The surface our binder covers is a set of beta strands, their neighboring loops and a helical stretch near the C-terminus of an AsnC family transcriptional regulator from Gammaproteobacteria. Nothing here is measured in a lab: every structure and every effect is a computed prediction.

Here is the target, which may be one domain of the full protein: MSGVSAVVLIKAETGLVNELAQQLARLPGVTEVFSVAGRYDLVALVRVRENEDLAEVISHQIRKLEGVIGTETLIAFRVYTKEQLAAVVDVD

And here is the starting design, an 89-residue minibinder: SNSERLTRGMLREARRARSEIAQLLQQGDVPRALQVLWMLMLAVEEIPQFATPELKNLLRELLVKIASEEISEEEFDEFFDRIEEIISS

Structure prediction before any mutation:
Amino acid sequence: MSGVSAVVLIKAETGLVNELAQQLARLPGVTEVFSVAGRYDLVALVRVRENEDLAEVISHQIRKLEGVIGTETLIAFRVYTKEQLAAVVDVD
Amino acid sequence: SNSERLTRGMLREARRARSEIAQLLQQGDVPRALQVLWMLMLAVEEIPQFATPELKNLLRELLVKIASEEISEEEFDEFFDRIEEIISS
Repeated sequence: MSGVSAVVLIKAETGLVNELAQQLARLPGVTEVFSVAGRYDLVALVRVRENEDLAEVISHQIRKLEGVIGTETLIAFRVYTKEQLAAVVDVD
Repeated sequence: SNSERLTRGMLREARRARSEIAQLLQQGDVPRALQVLWMLMLAVEEIPQFATPELKNLLRELLVKIASEEISEEEFDEFFDRIEEIISS
């Protein structure tokens, strides 16, 4: 797998969470959207091709959607491959 | 076999994620805990041996509970005990 992935944490206006979730799911690169409780309302899981500016493009487009109060984007820094998982154990 | 090596590798990564997430939740750092869980979810999805509905749904359920701040230490351990059991089976 080649590409960039992120978790986007979204705070939404009351009453717009369900509509916002549907709009998020239609955005390119958004693979799953979860409705959650607590300090955030939605979690979007995002994967795009390596040569795209994921954090800037996706987060910017998400911020434009009606009802988005705030976002926090956390980019994945480690991608596991079969070779990495099958590698020699680092513990005796 | 290659399957056994993948199992040992994935189990190692799941245990590392378990420890990291537990520490981050103890510190109240839910966003970073979710980042670590997401990386494990990606690893599971990329390896057909582990990309089963059972394991994927369990990880999604855990994600929602962590993000909602609705998970006790006991529940967290139960989730990861089950995750590790599935990986090893």

Binder helix 1 lies near the target's Tyr80 and Lys82, helix 2 crosses the strands at Val7 and Leu45, and helix 3 reaches Phe34 and Ala37. Every substitution is in the binder, and each mutant is compared with the template, the best design so far.

We begin with leucine 63 to histidine, which is predicted to bind far worse. In helix 3, the leucine rests on the target's Phe34 and Leu45; with histidine, the binder finds no reliable placement. A polar ring probably suits this oily patch poorly.

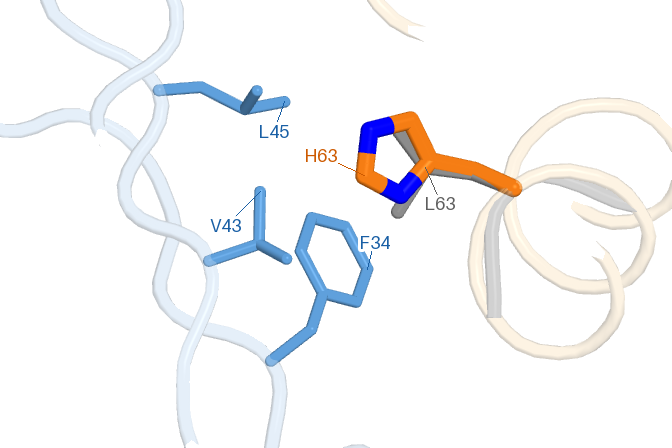
Leucine 63 to histidine, overlaid on the template's pose near target Phe34, Val43 and Leu45, with the old side chain gray, the new one orange and target residues blue. Throughout, dashed lines are the polar contacts of just the one model drawn; the text goes by what most predictions agree on, which may be fewer bonds.

Leucine 6 to glutamine, in helix 1, leaves predicted binding about the same. The leucine lies against the target's Lys82, whereas glutamine only grazes Ala87, Val88 and Asp90. The binder also loses contacts with Tyr80 and gains a salt bridge to Arg39, changes that may offset each other.

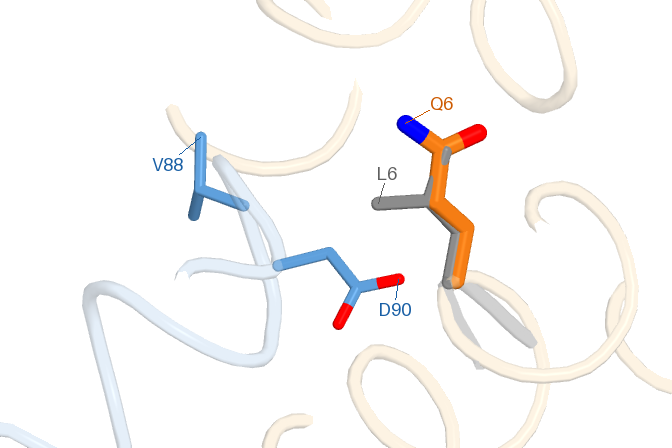
Leucine 6 to glutamine near target Val88 and Asp90, with the old binder overlaid on the new pose.

Further along helix 1, arginine 16 to leucine comes out level in the prediction. The arginine sits near the target's Arg78, positive beside positive, and leucine makes no lasting contact. Removing that apparent repulsion brings no evident benefit, so the template stays.

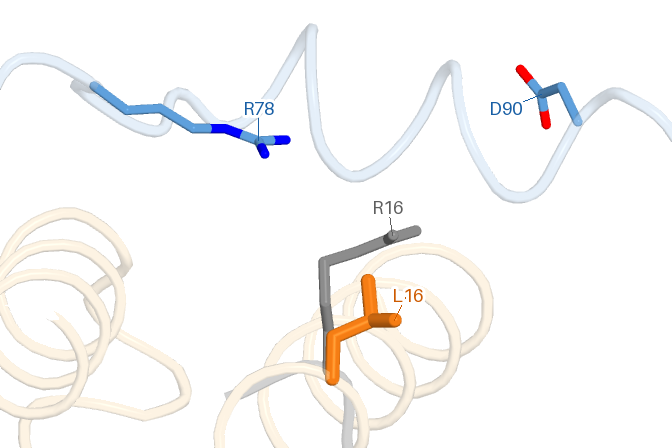
Arginine 16 to leucine, with target Arg78 and Asp90.

Serine 68 to valine is predicted to impair binding. This helix 3 serine hydrogen-bonds to the backbone of the target's Ala37, which valine's side chain cannot do. The binder shifts, leaving valine just brushing Leu9, Tyr40 and Val43. The polar link may help hold this end in place.

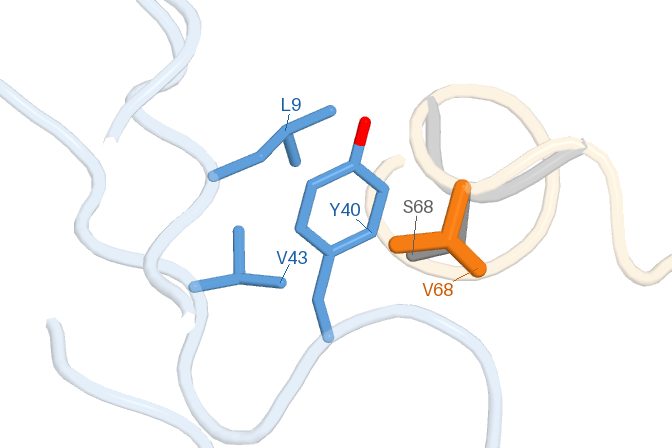
Serine 68 to valine near target Leu9, Tyr40 and Val43, with the old binder overlaid on the new pose.

Next we pair arginine 32 to histidine with leucine 34 to phenylalanine, both in helix 2, and the mutant falls far behind in the prediction. The arginine had skimmed the target's Leu74, and the leucine had leaned on Leu9. Now no dependable pose emerges. The larger phenylalanine may crowd the strands, but we cannot separate the two effects.

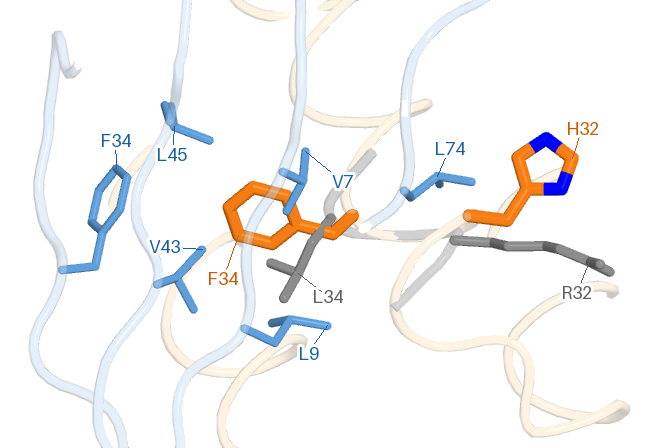
Leucine 34 to phenylalanine and arginine 32 to histidine, with target Val7, Leu9, Phe34, Leu45 and Leu74.

Glutamine 35 to asparagine, together with arginine 60 to tyrosine, is predicted to bind much worse, again without a trustworthy pose. In helix 2, the glutamine hydrogen-bonds to the backbone of the target's Ile75; in helix 3, the arginine forms a salt bridge with Glu32. Asparagine may be too short and tyrosine lacks the charge, so either could be responsible.

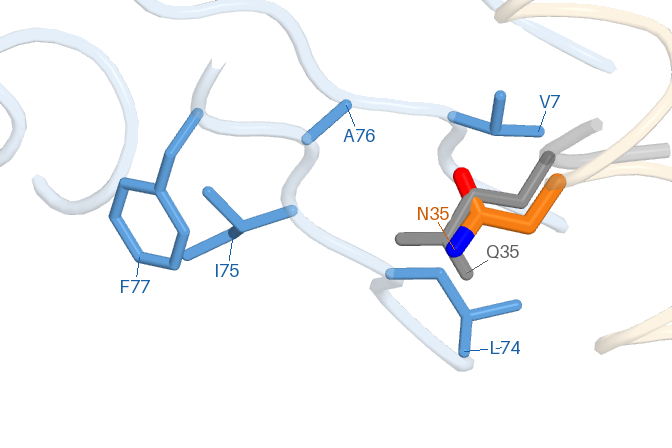
Glutamine 35 to asparagine, with target Val7, Leu74, Ile75, Ala76 and Phe77.

Arginine 12 to lysine, in helix 1, combined with serine 68 to aspartate, comes out ahead in the prediction. Lysine, like the arginine, hardly reaches the target, and aspartate keeps serine's hydrogen bond to the target's Ala37. Elsewhere, binder Trp38 gains hydrogen bonds to the backbones of Ala6 and Val46, and binder Glu69 pairs with Arg39. A negative charge near that arginine may help, but neither substitution can take the credit alone. Both enter the template.

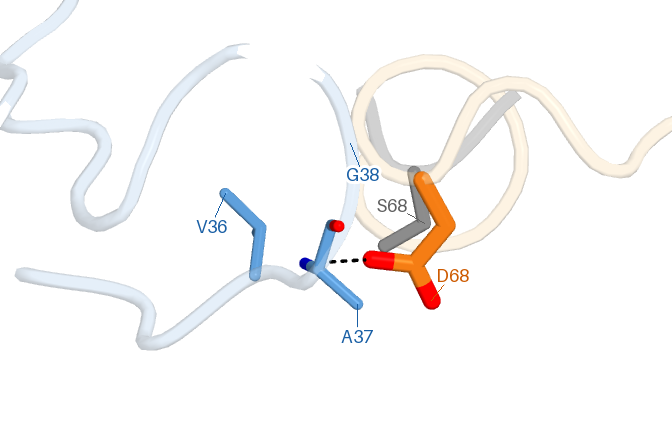
Serine 68 to aspartate, with target Val36, Ala37 and Gly38.

Alanine 43 to threonine, in helix 2, is predicted to improve binding. Alanine has no stable contact in this template, while threonine nestles against the target's Tyr80 and hydrogen-bonds to its backbone. A small side chain with both a methyl and a hydroxyl seems well matched here. Binder Arg16 also gains a hydrogen bond to Tyr80, and binder Glu20 a salt bridge to Arg78. We carry the threonine forward.

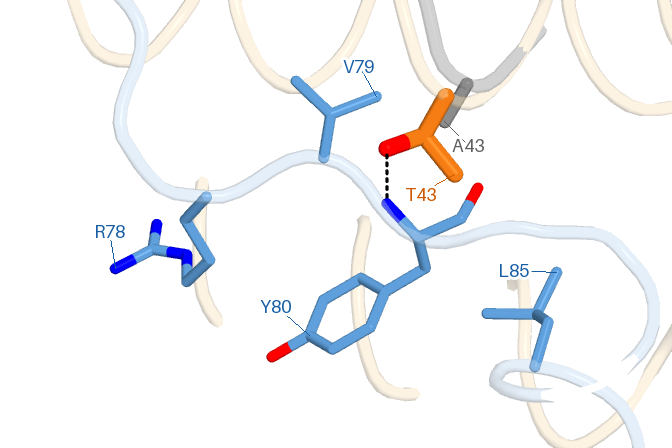
Alanine 43 to threonine, with target Arg78, Val79, Tyr80 and Leu85.

With leucine 6 to lysine, the mutant comes out behind in the prediction. Leucine now sits against the target's Lys82, Leu85 and Ala86, and lysine trades these for Val89. Binder Met10 loses Leu85 too. A positive charge may be unwelcome beside Lys82, which would fit the earlier tolerance of neutral glutamine.

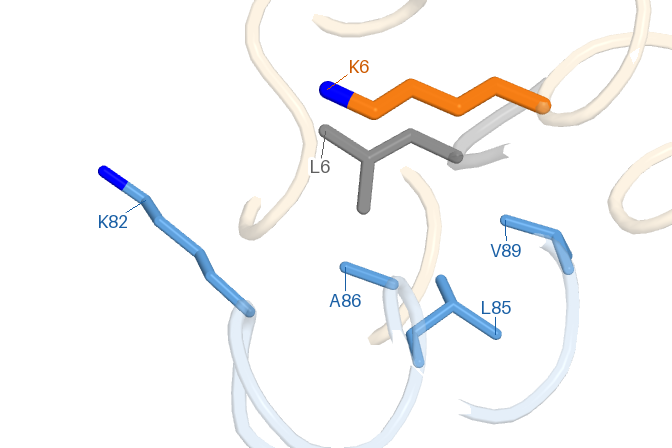
Leucine 6 to lysine, with target Lys82, Leu85, Ala86 and Val89.

Tryptophan 38 to phenylalanine, in the middle of helix 2, is predicted to bind better. Phenylalanine gives up the hydrogen bond to the target's Ala6 and the contact with Arg47, but still covers Ala6, Val7 and Leu45 and adds Ser5 and Ala76. Binder Leu34 also settles onto Leu9. The smaller ring probably seats the helix more snugly on the strands, and this mutant becomes the template.

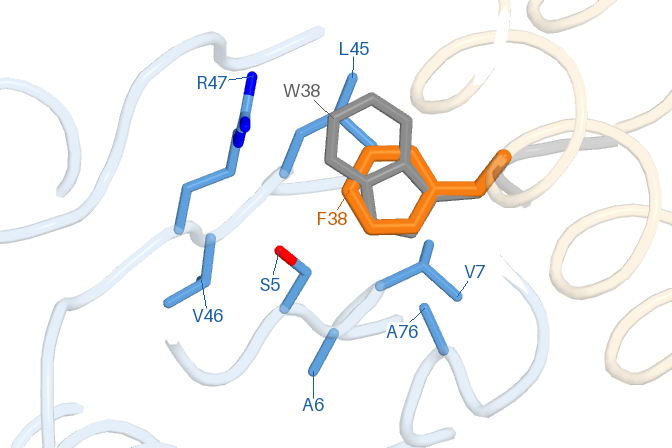
Tryptophan 38 to phenylalanine, with target Ser5, Ala6, Val7, Leu45, Val46, Arg47 and Ala76.

Leucine 6 to tryptophan is predicted to weaken binding. The ring keeps leucine's contacts with the target's Lys82 and Ala86 but misses Leu85, and binder Leu34 slips off Leu9. Tryptophan may simply be too bulky to fit against this helix.

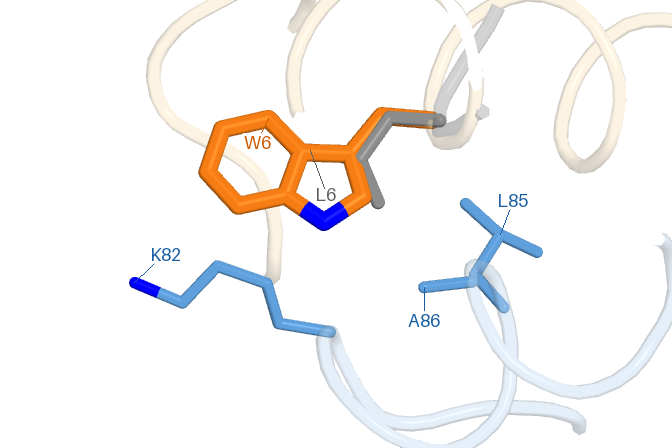
Leucine 6 to tryptophan, with target Lys82, Leu85 and Ala86.

Methionine 39 to isoleucine, in helix 2, comes out behind in the prediction. Methionine stretches along the target's Ala76, Phe77 and Arg78, while isoleucine reaches only Ala76, and binder Arg16 loses its hydrogen bond to Tyr80. Both side chains are hydrophobic, so length and flexibility are the likely difference.

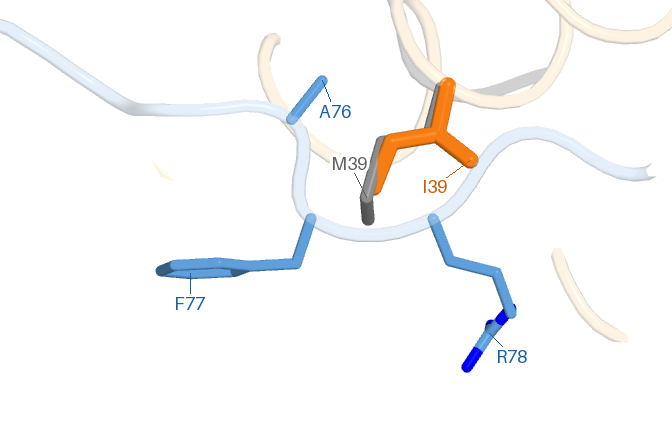
Methionine 39 to isoleucine, with target Ala76, Phe77 and Arg78.

For glutamine 35 to phenylalanine, the prediction is much poorer binding. Glutamine touches the target's Leu74 and Phe77 while hydrogen-bonding to the Ile75 backbone. The ring lies on Leu74, Ile75 and Ala76 but cannot make that bond, and binder Arg16 loses Arg78 and Tyr80. Hydrophobic contact apparently cannot replace the amide.

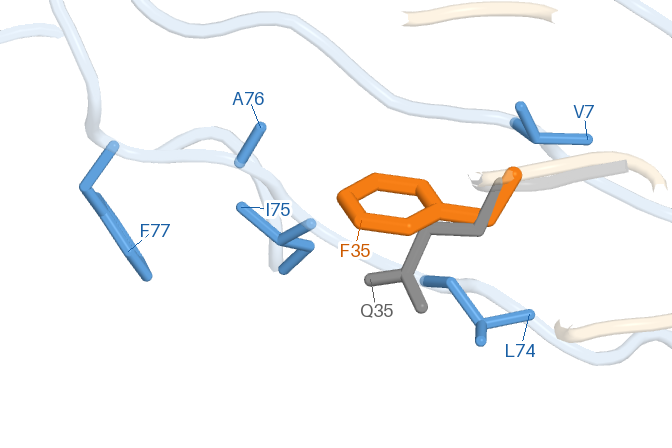
Glutamine 35 to phenylalanine, with target Val7, Leu74, Ile75, Ala76 and Phe77.

Threonine 43 to leucine, made with aspartate 68 to asparagine, is predicted to impair binding greatly. Leucine still touches the target's Tyr80 and Leu85 but loses the backbone hydrogen bond. Asparagine keeps its bond to Ala37, with less packing and no charge. The missing hydroxyl is a plausible cause, though this pair cannot establish it.

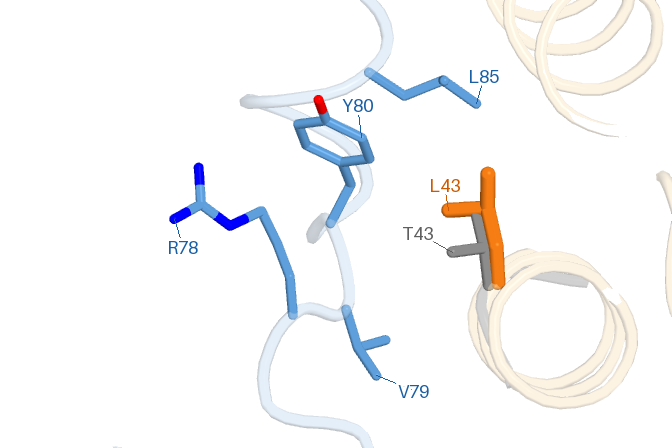
Threonine 43 to leucine, with target Arg78, Val79, Tyr80 and Leu85.

Glutamine 35 to alanine lands far behind in the prediction. Alanine retains only the target's Leu74, losing Phe77 and the bond to Ile75, while binder Leu34 and Phe38 lose Leu9 and Ala76, respectively. Since a small side chain and a large one both do badly, the likely requirement is a polar group with enough reach, consistent with the asparagine-containing mutant.

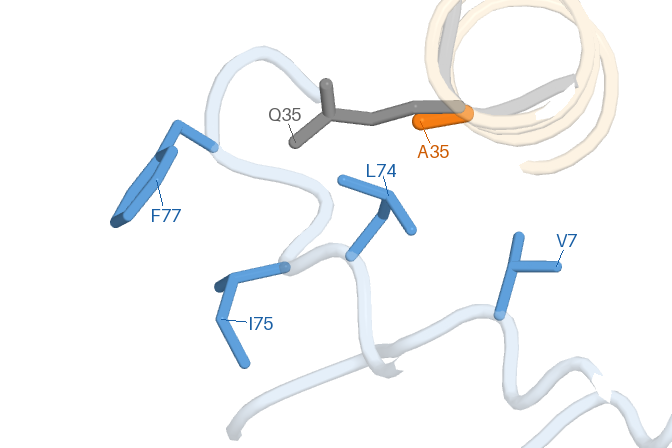
Glutamine 35 to alanine, with target Val7, Leu74, Ile75 and Phe77.

Aspartate 68 to valine is predicted to bind worse. Valine touches the target's Val36 instead of bonding to Ala37, and neighboring binder Glu69 loses its contact with Gly38 and its hydrogen bond to the Arg39 backbone. As with the earlier valine, this loop seems to prefer a polar partner.

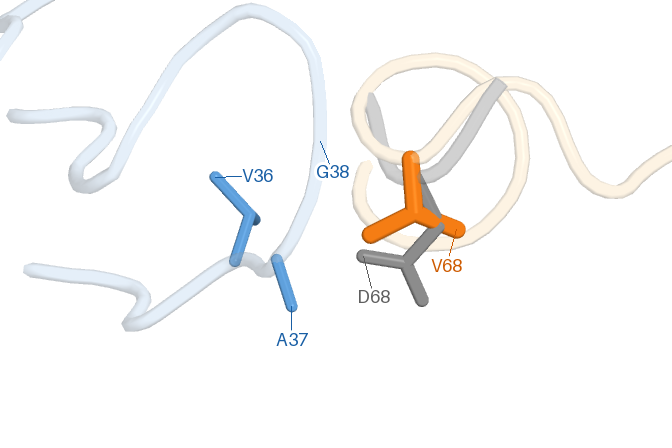
Aspartate 68 to valine, with target Val36, Ala37 and Gly38.

The best design overall therefore carries Lys12, Phe38, Thr43 and Asp68. It comes out far ahead of the start in the prediction, with a confidently modelled interface.

Here is its sequence: SNSERLTRGMLKEARRARSEIAQLLQQGDVPRALQVLFMLMLTVEEIPQFATPELKNLLRELLVKIADEEISEEEFDEFFDRIEEIISS

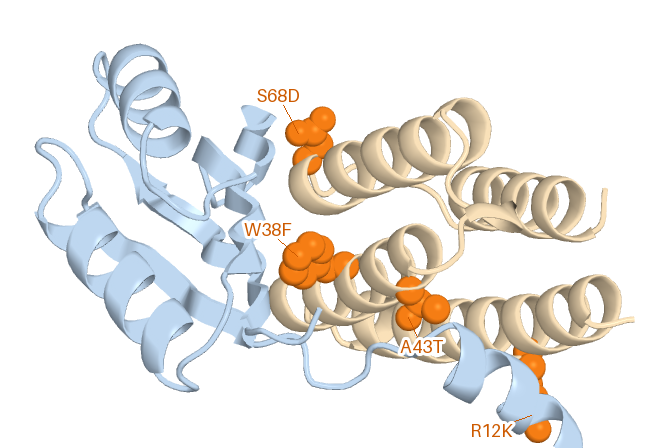
The whole final complex, with the target pale blue, the binder pale orange and side chains that differ from the start as orange spheres.

So what does this target want? The predictions favor a hydrophobic center: binder Phe38, rather than tryptophan, over the target's Val7 and Leu45, binder Leu63 on the target's Phe34, and a long, flexible Met39 along target residues 76 to 78. Around it, they favor polar side chains that meet the target's backbone: glutamine at 35 for Ile75, threonine at 43 for Tyr80, and aspartate at 68 for Ala37, where serine also makes the bond. Binder Leu34 and Arg60 seem worth keeping, though each is tested only in a pair.

Positions 6 and 16 on the binder's first helix look more forgiving, although the predictions disfavor lysine or tryptophan at 6. They also warn against histidine at 63, isoleucine at 39 and, most consistently, trading a hydrogen bond from position 35, 43 or 68 for a hydrocarbon side chain.